# Editing a minibinder against a MaoC-like protein

The target was a MaoC-like domain-containing protein from Thermoleophilia.

Target sequence: MNTSGVFGSGFDQLEVGDGFETEFRTICDEDLTAFSDLTWDHHPLHTDPEWAAGSPFGSRIAHGMLLLSYSVGLAPIDPERVVALRGFDRVVFKRPVHIDDQISLRGKIAELRPIDDETGIARLTWTVVNQDVQTVLKANAEIIWRRAAPVPEPVYL

Starting binder sequence: DIYNEQAESVISQLYDVLEPVDYSQDEPSEEDLELVEEIESLLERLLSLVRKMEAAGSDPAAIHRHKEMIYWFGAMIADMDEEFYYEITSQL

Computed backbone of the complex, before any changes:
């Protein structure tokens, strides 16, 4: 079981430079098919082996947006700490990911900005790496983070 | 094919040099410009290898993929050097 010190903390306990790394997830043929069907992104680079073989990448590659989406799923987000993703910016895809490659997410807090008495915004560098620890995509993520965990509702009577 | 092996090595180096390029700034840093110059030098070498592969009668599919890689890496730095992008791709 992975424990993330970053996501176990309320906003006021976070520090710039705090980071986390996730386990690896293998990207399978079924992931590409499912993502294409779900999103309607059927570009032959992702779906057609013969077409992709002629591409610069030499075989089918995962959708860039699949990789970003899966990276959020890898993040050990605690629903009692994190209200929502505020956004991503400067998303740059730097290497292709082929079927049977693996990805892992590395996050690091770059900036902390209080909003009000209950929340703040954490800005993270967001780096997805492959099985060789080579950067696949890089982005900045902004997360709306609670300053305190919600207090459980008391049981009456 | 020795030229194809050299082209694959240059492509591997291109991925490595591109990795630290920082797109988060409105203007490229001095460090980013040095990386772009290194990418440009590697792209010129890749083009030279493509020409050698053509002259040697190498696999046309491999030649095509390497030309497409020149387009792709050129496009990745085009915002930082549009003139280079135009010049190198016009030779493909």
């Amino acid at each position: 079981m992975n424990t993330s010190g970053v996501f176990g903390s309320g906003f006021d306990q976070l520090e710039v430079g705090d980071g986390f790394e996730t386990e690896f997830r293998t990207i399978c043929d079924e992931d590409l098919t499912a993502f294409s069907d779900l999103t309607w992104d059927h570009h032959p680079l992702h779906t057609d082996p013969e077409w992709a073989a002629g591409s610069p990448f030499g075989s089918r590659i995962a959708h860039g947006m699949l990789l970003l989406s899966y990276s959020v799923g890898l993040a050990p987000i605690d629903p009692e700490r994190v209200v929502a993703l505020r956004g991503f910016d400067r998303v740059v895809f730097k290497r292709p990911v082929h079927i049977d490659d693996q990805i892992s997410l590395r996050g690091k807090i770059a900036e902390l900005r209080p909003i009000d008495d209950e929340t703040g915004i954490a800005r993270l560098t967001w780096t997805v790496v492959n099985q060789d620890v080579q950067t696949v995509l890089k982005a900045n993520a902004e997360i709306i983070w609670r300053r305190a965990a919600p207090v459980p509702e008391p049981v009456y009577l | 094919d020795i030229y194809n092996e050299q082209a694959e090595s240059v492509i591997s180096q291109l991925y490595d040099v591109l990795e630290p390029v920082d797109y988060s700034q409105d203007e490229p840093s001095e460090e980013d410009l040095e990386l772009v110059e290194e990418i440009e030098s590697l792209l010129e070498r890749l083009l030279s290898l493509v020409r050698k592969m053509e002259a040697a009668g190498s696999d046309p599919a491999a030649i095509h993929r390497h030309k497409e890689m020149i387009y792709w890496f050129g496009a990745m730095i085009a915002d930082m050097d549009e003139e280079f992008y135009y010049e190198i791709t016009s030779q493909l």

Every structure and binding outcome described here was predicted by computation, not measured.

## 1. R65E

The first edit reversed a charge in binder helix 3, where R65 grazed target A53, G54, S55, P56 and G58. With R65E in place, the binder was predicted to underperform the starting design, which remained the incumbent. The variant could not be placed reliably on the target, so no contacts were available to explain the loss.

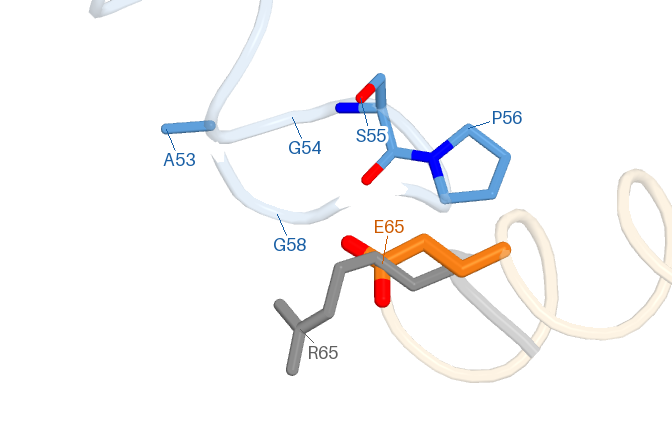
R65E beside target A53, G54, S55, P56 and G58, with the old side chain in gray, the new one in orange and target residues in blue. Each close-up shows one of several predicted models, with close polar atoms joined by dashes; the text follows the consensus of the predictions, so the two can differ.

## 2. M69Q

Binder M69, also in helix 3, rested against P56 in a target loop. All told, the M69Q variant was predicted to bind more strongly, and it became the incumbent. Q69 kept the packing and added a hydrogen bond to the P56 backbone, while binder H64 and W72 gained contacts with target G54 and P56, respectively. Glutamine probably helped by combining a reach like methionine's with an amide able to bond to the exposed backbone.

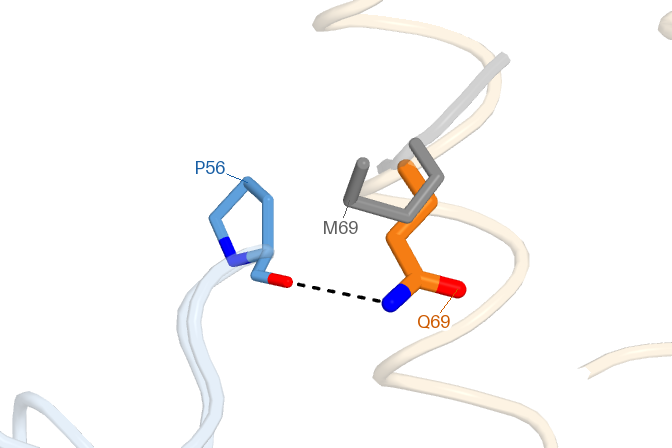
M69Q beside target P56.

## 3. Y23F

Y23, in the binder loop after helix 1, lay against target V92. The modelled interface after Y23F was plausibly more stable, and the edit was kept. F23 touched both V92 and target K94. Binder S24 gained a backbone hydrogen bond and D26 a salt bridge to target R90, although binder L18 lost its backbone bond to K94. Removing the hydroxyl may have let the ring and its loop settle differently.

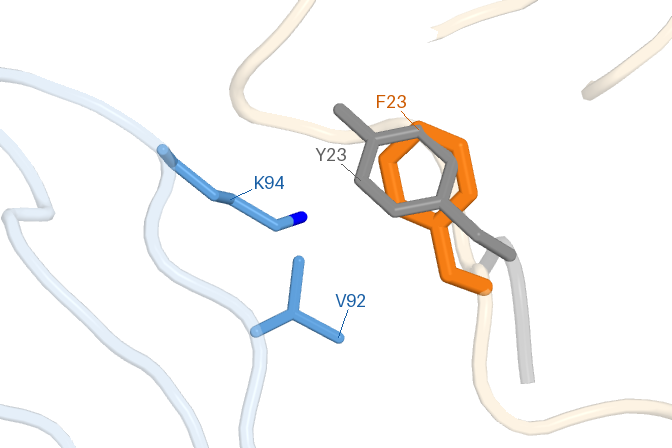
Y23F beside target V92 and K94.

## 4. E19I + D26E + M76V

Binder E19, in helix 1, made a backbone hydrogen bond to target K94, and both touched and hydrogen-bonded to target T135. Binder D26 paired with target R90, and binder M76 brushed target F93. With E19I + D26E + M76V in place, the binder was predicted to fall far short of the incumbent, and the edits were dropped. No dependable bound structure emerged. Isoleucine cannot make glutamate's side-chain hydrogen bonds, but its effect could not be separated from those of the other edits.

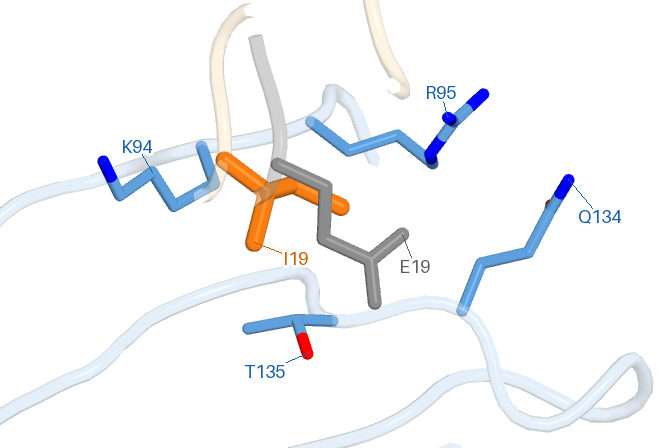
E19I beside target K94, R95, Q134 and T135.

## 5. P20L

P20, at the end of binder helix 1, made only glancing contact with target K94. Overall, the P20L variant was computed to bind more strongly, and it replaced the incumbent. L20 also only grazed K94, but neighboring E19 gained a salt bridge to target R95. The benefit may have been indirect, with release of proline's backbone constraint letting the glutamate sit better.

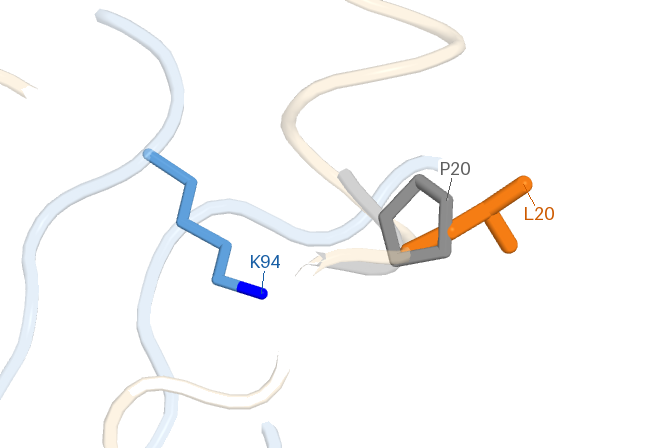
P20L beside target K94.

## 6. L18M + S24K + D26K + Q69A

In the incumbent, L18 again made a backbone hydrogen bond to target K94. Binder S24 leaned on target R90, D26 formed a salt bridge with it, and Q69 held target P56. The predicted interface after L18M + S24K + D26K + Q69A was far less stable, so the incumbent stayed.

M18 kept the backbone bond, but K24 hardly reached R90, K26 had no lasting contact, and A69 only skimmed P56. Placing lysines near an arginine and removing the glutamine amide probably weakened separate patches, though neither effect was isolated.

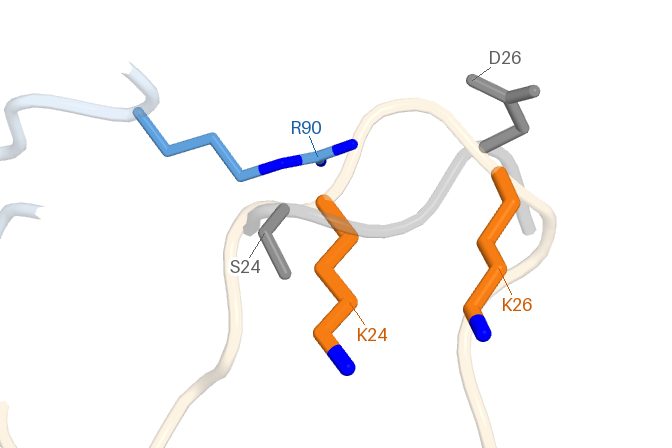
S24K + D26K near target R90, with the old binder superimposed on the new pose.

## 7. S9A + I11V + F23Y + E37A

Binder S9 and I11 in helix 1 and E37 in helix 2 had no persistent target contacts, whereas F23 lay against target V92 and K94. With S9A + I11V + F23Y + E37A in place, the binder was predicted to outbind the incumbent, and all four edits were carried forward.

The restored Y23 kept the ring's contacts, the other edited residues stayed off the interface, and binder S24 lost its packing against target R90. These contacts did not explain the gain, but they suggested that position 23 could accommodate either aromatic ring.

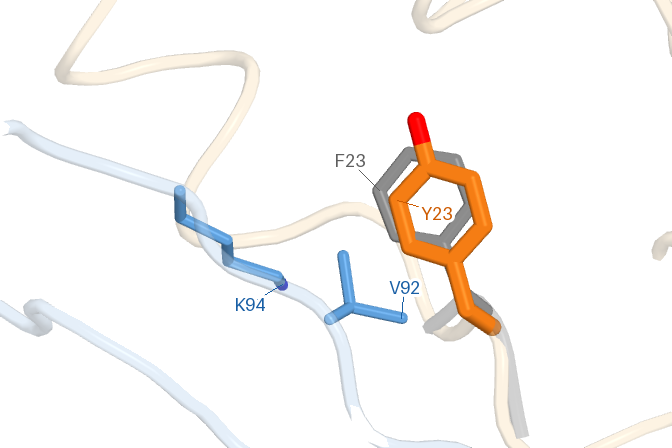
F23Y beside target V92 and K94.

## 8. E19Y

Binder E19 now combined its backbone bond to target K94 with the R95 salt bridge and the T135 contacts. All told, the E19Y variant was expected to bind far more weakly, and it was discarded. Its position on the target was uncertain. A bulky, neutral ring probably could not replace the carboxylate beside R95.

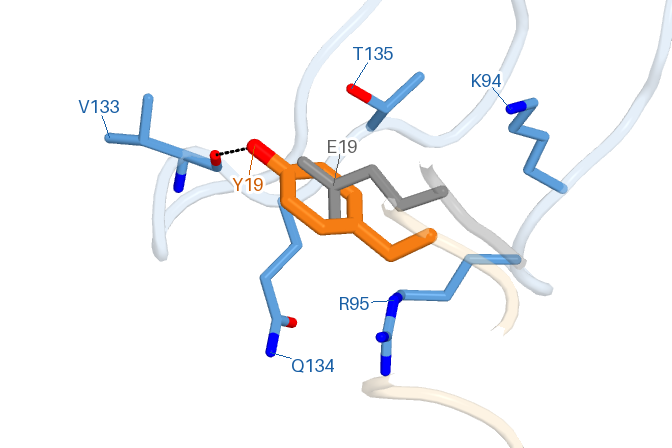
E19Y beside target K94, R95, V133, Q134 and T135.

## 9. E19M

Methionine next replaced the same binder glutamate, the partner of target K94, R95 and T135. The computed interface after E19M was plausibly less stable, and E19 was retained. M19 kept the backbone bond and nestled against target Q134 and T135, but lost the salt bridge and the hydrogen bond to T135. Flexible nonpolar packing apparently compensated only in part.

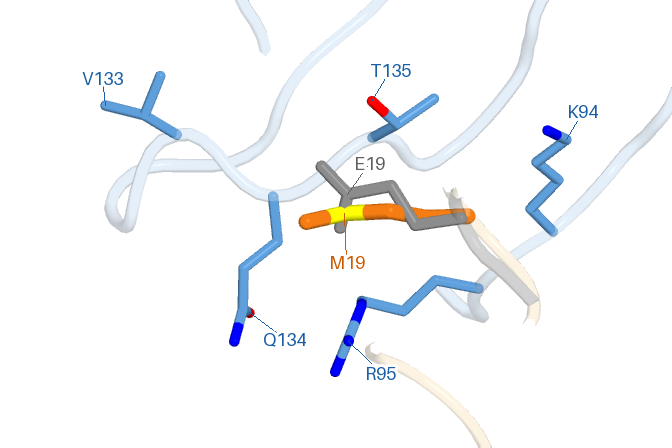
E19M beside target K94, R95, V133, Q134 and T135.

## 10. S12V + V50I + A75G

S12, V50 and A75, in binder helices 1, 2 and 3 respectively, made no sustained contact with the target. With S12V + V50I + A75G in place, the binder was predicted to outbind the incumbent and took its place. The new residues also stayed off the interface, while binder E19 gained a hydrogen bond to the backbone of target T135. Altered helix packing might have been responsible, but no single edit could be credited.

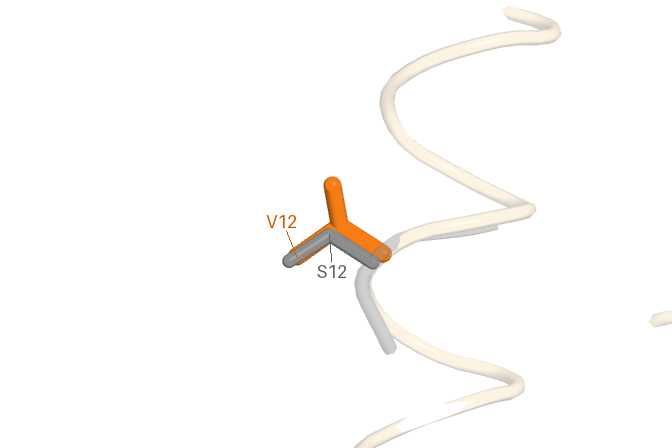
S12V, with no target residue near enough to be drawn.

## 11. Q25L + E68L + W72Y

Q25 in the binder loop made a backbone hydrogen bond to target R90. In helix 3, E68 touched target P56, and W72 spanned target P56, F57 and K94. Taken as a whole, the Q25L + E68L + W72Y variant was predicted to bind much more weakly, and it was set aside.

L25 merely brushed R90, and Y72 kept P56 and F57 but lost K94. L68 lay against target S55 and P56, while binder H64 lost its packing with target G54. Tyrosine may have been too small to bridge the two target loops, although the other edits could also have contributed.

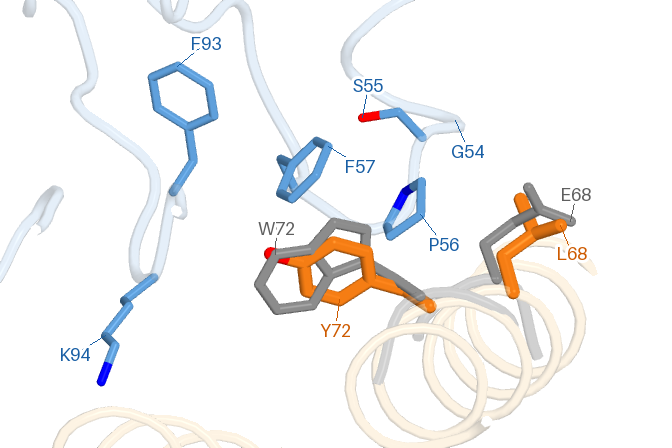
E68L + W72Y beside target G54, S55, P56, F57, F93 and K94.

## 12. E19R

This edit reversed the charge of binder E19, which engaged target K94, R95 and both the side chain and backbone of T135. The modelled interface after E19R was far less stable, leaving the incumbent unchanged. R19 retained only the backbone bond to K94. Beyond removing polar contacts, arginine probably introduced repulsion from R95.

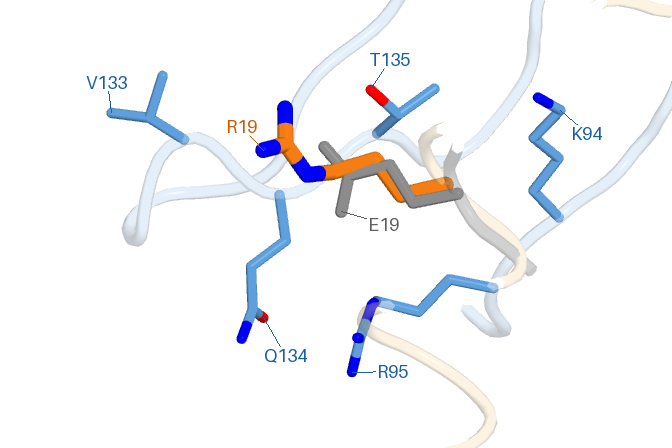
E19R beside target K94, R95, V133, Q134 and T135.

## 13. E19S

A short, polar side chain replaced binder E19 at its contacts with target K94, R95 and T135. With E19S in place, the binder was expected to underperform the incumbent, and the edit was not kept. Again only the backbone bond survived. Serine was probably too short to reach glutamate's partners, while its neutrality may explain why it cost less than arginine.

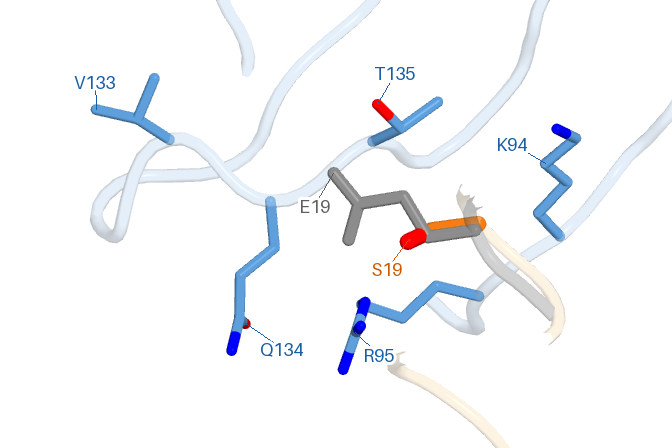
E19S beside target K94, R95, V133, Q134 and T135.

## 14. L18I

L18, in binder helix 1, met target K94 through a backbone hydrogen bond. All told, the L18I variant was predicted to bind about as strongly as the incumbent, which kept its place. I18 made the same bond, as might be expected of a contact that did not use the side chain.

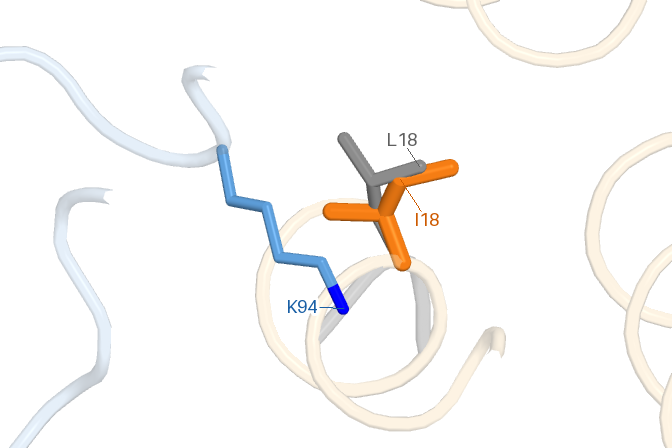
L18I beside target K94.

## 15. E19R + S24P + D26N

Binder E19 engaged target K94, R95 and T135, S24 grazed target R90 and N140, and D26 paired with R90. The predicted interface after E19R + S24P + D26N was far less stable, and the edits were rejected.

R19 only skimmed target K94, V133 and T135, N26 made no lasting contact, and binder Y23 lost its hold on target R90, V92 and K94. Binder P24 gained a backbone bond to R90 and packing against V92, binder Q25 bonded to the R90 backbone, and binder D22 paired with target K138. These gains apparently could not offset the losses. Because E19R alone had been very costly, the effects of the other edits remained unclear.

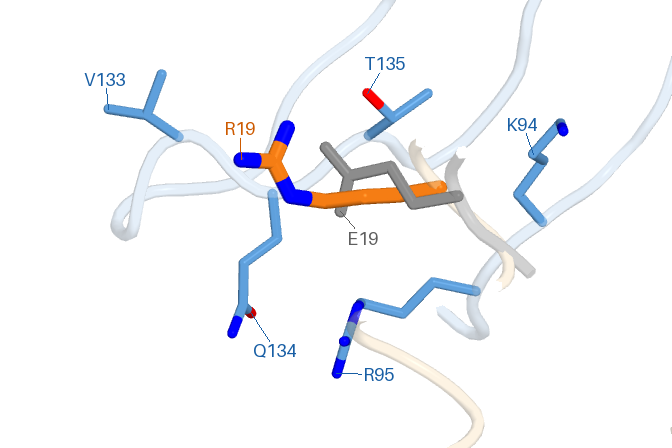
E19R in the combined variant, beside target K94, R95, V133, Q134 and T135.

## The resulting design

The best design overall was variant 10, predicted to bind far more strongly than the start. It carried S9A + I11V + S12V + P20L + E37A + V50I + M69Q + A75G, with position 23 back at tyrosine, and its interface was modelled with confidence.

Final binder sequence: DIYNEQAEAVVVQLYDVLELVDYSQDEPSEEDLELVAEIESLLERLLSLIRKMEAAGSDPAAIHRHKEQIYWFGGMIADMDEEFYYEITSQL

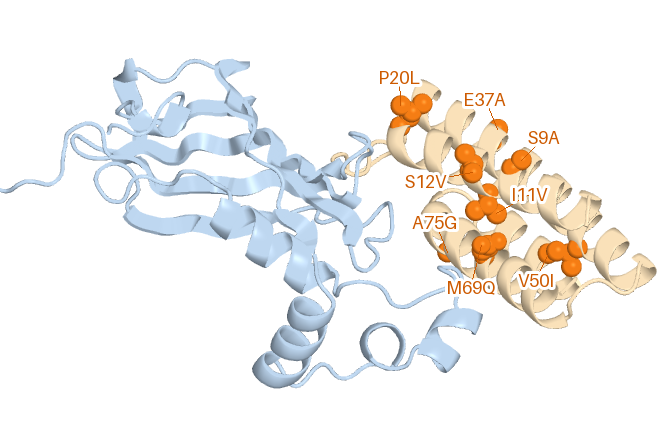
The final complex, with the target in pale blue, the binder in pale orange and side chains that differ from the start as orange spheres.

## What the target wants from a binder

The predictions most clearly favored glutamate at binder position 19, where it could pair with target R95 and hydrogen-bond to T135. Tyrosine, arginine, methionine and serine each fared worse. Nearby, binder Y15 covered target R95 and P96, D16 also paired with R95, and leucine was preferred to proline at position 20.

Along target R90 to K94, the favored design used backbone hydrogen bonds from binder positions 18, 21, 23 and 25, an aromatic ring at 23 and aspartate at 26. At the target loop around P56, the predictions favored glutamine over methionine at binder position 69, supported by H64, R65, E68 and the large ring of W72.

The predictions disfavored charge reversal at binder positions 19 and 65. Replacing D26 or W72 also looked risky, though each was changed only alongside other edits.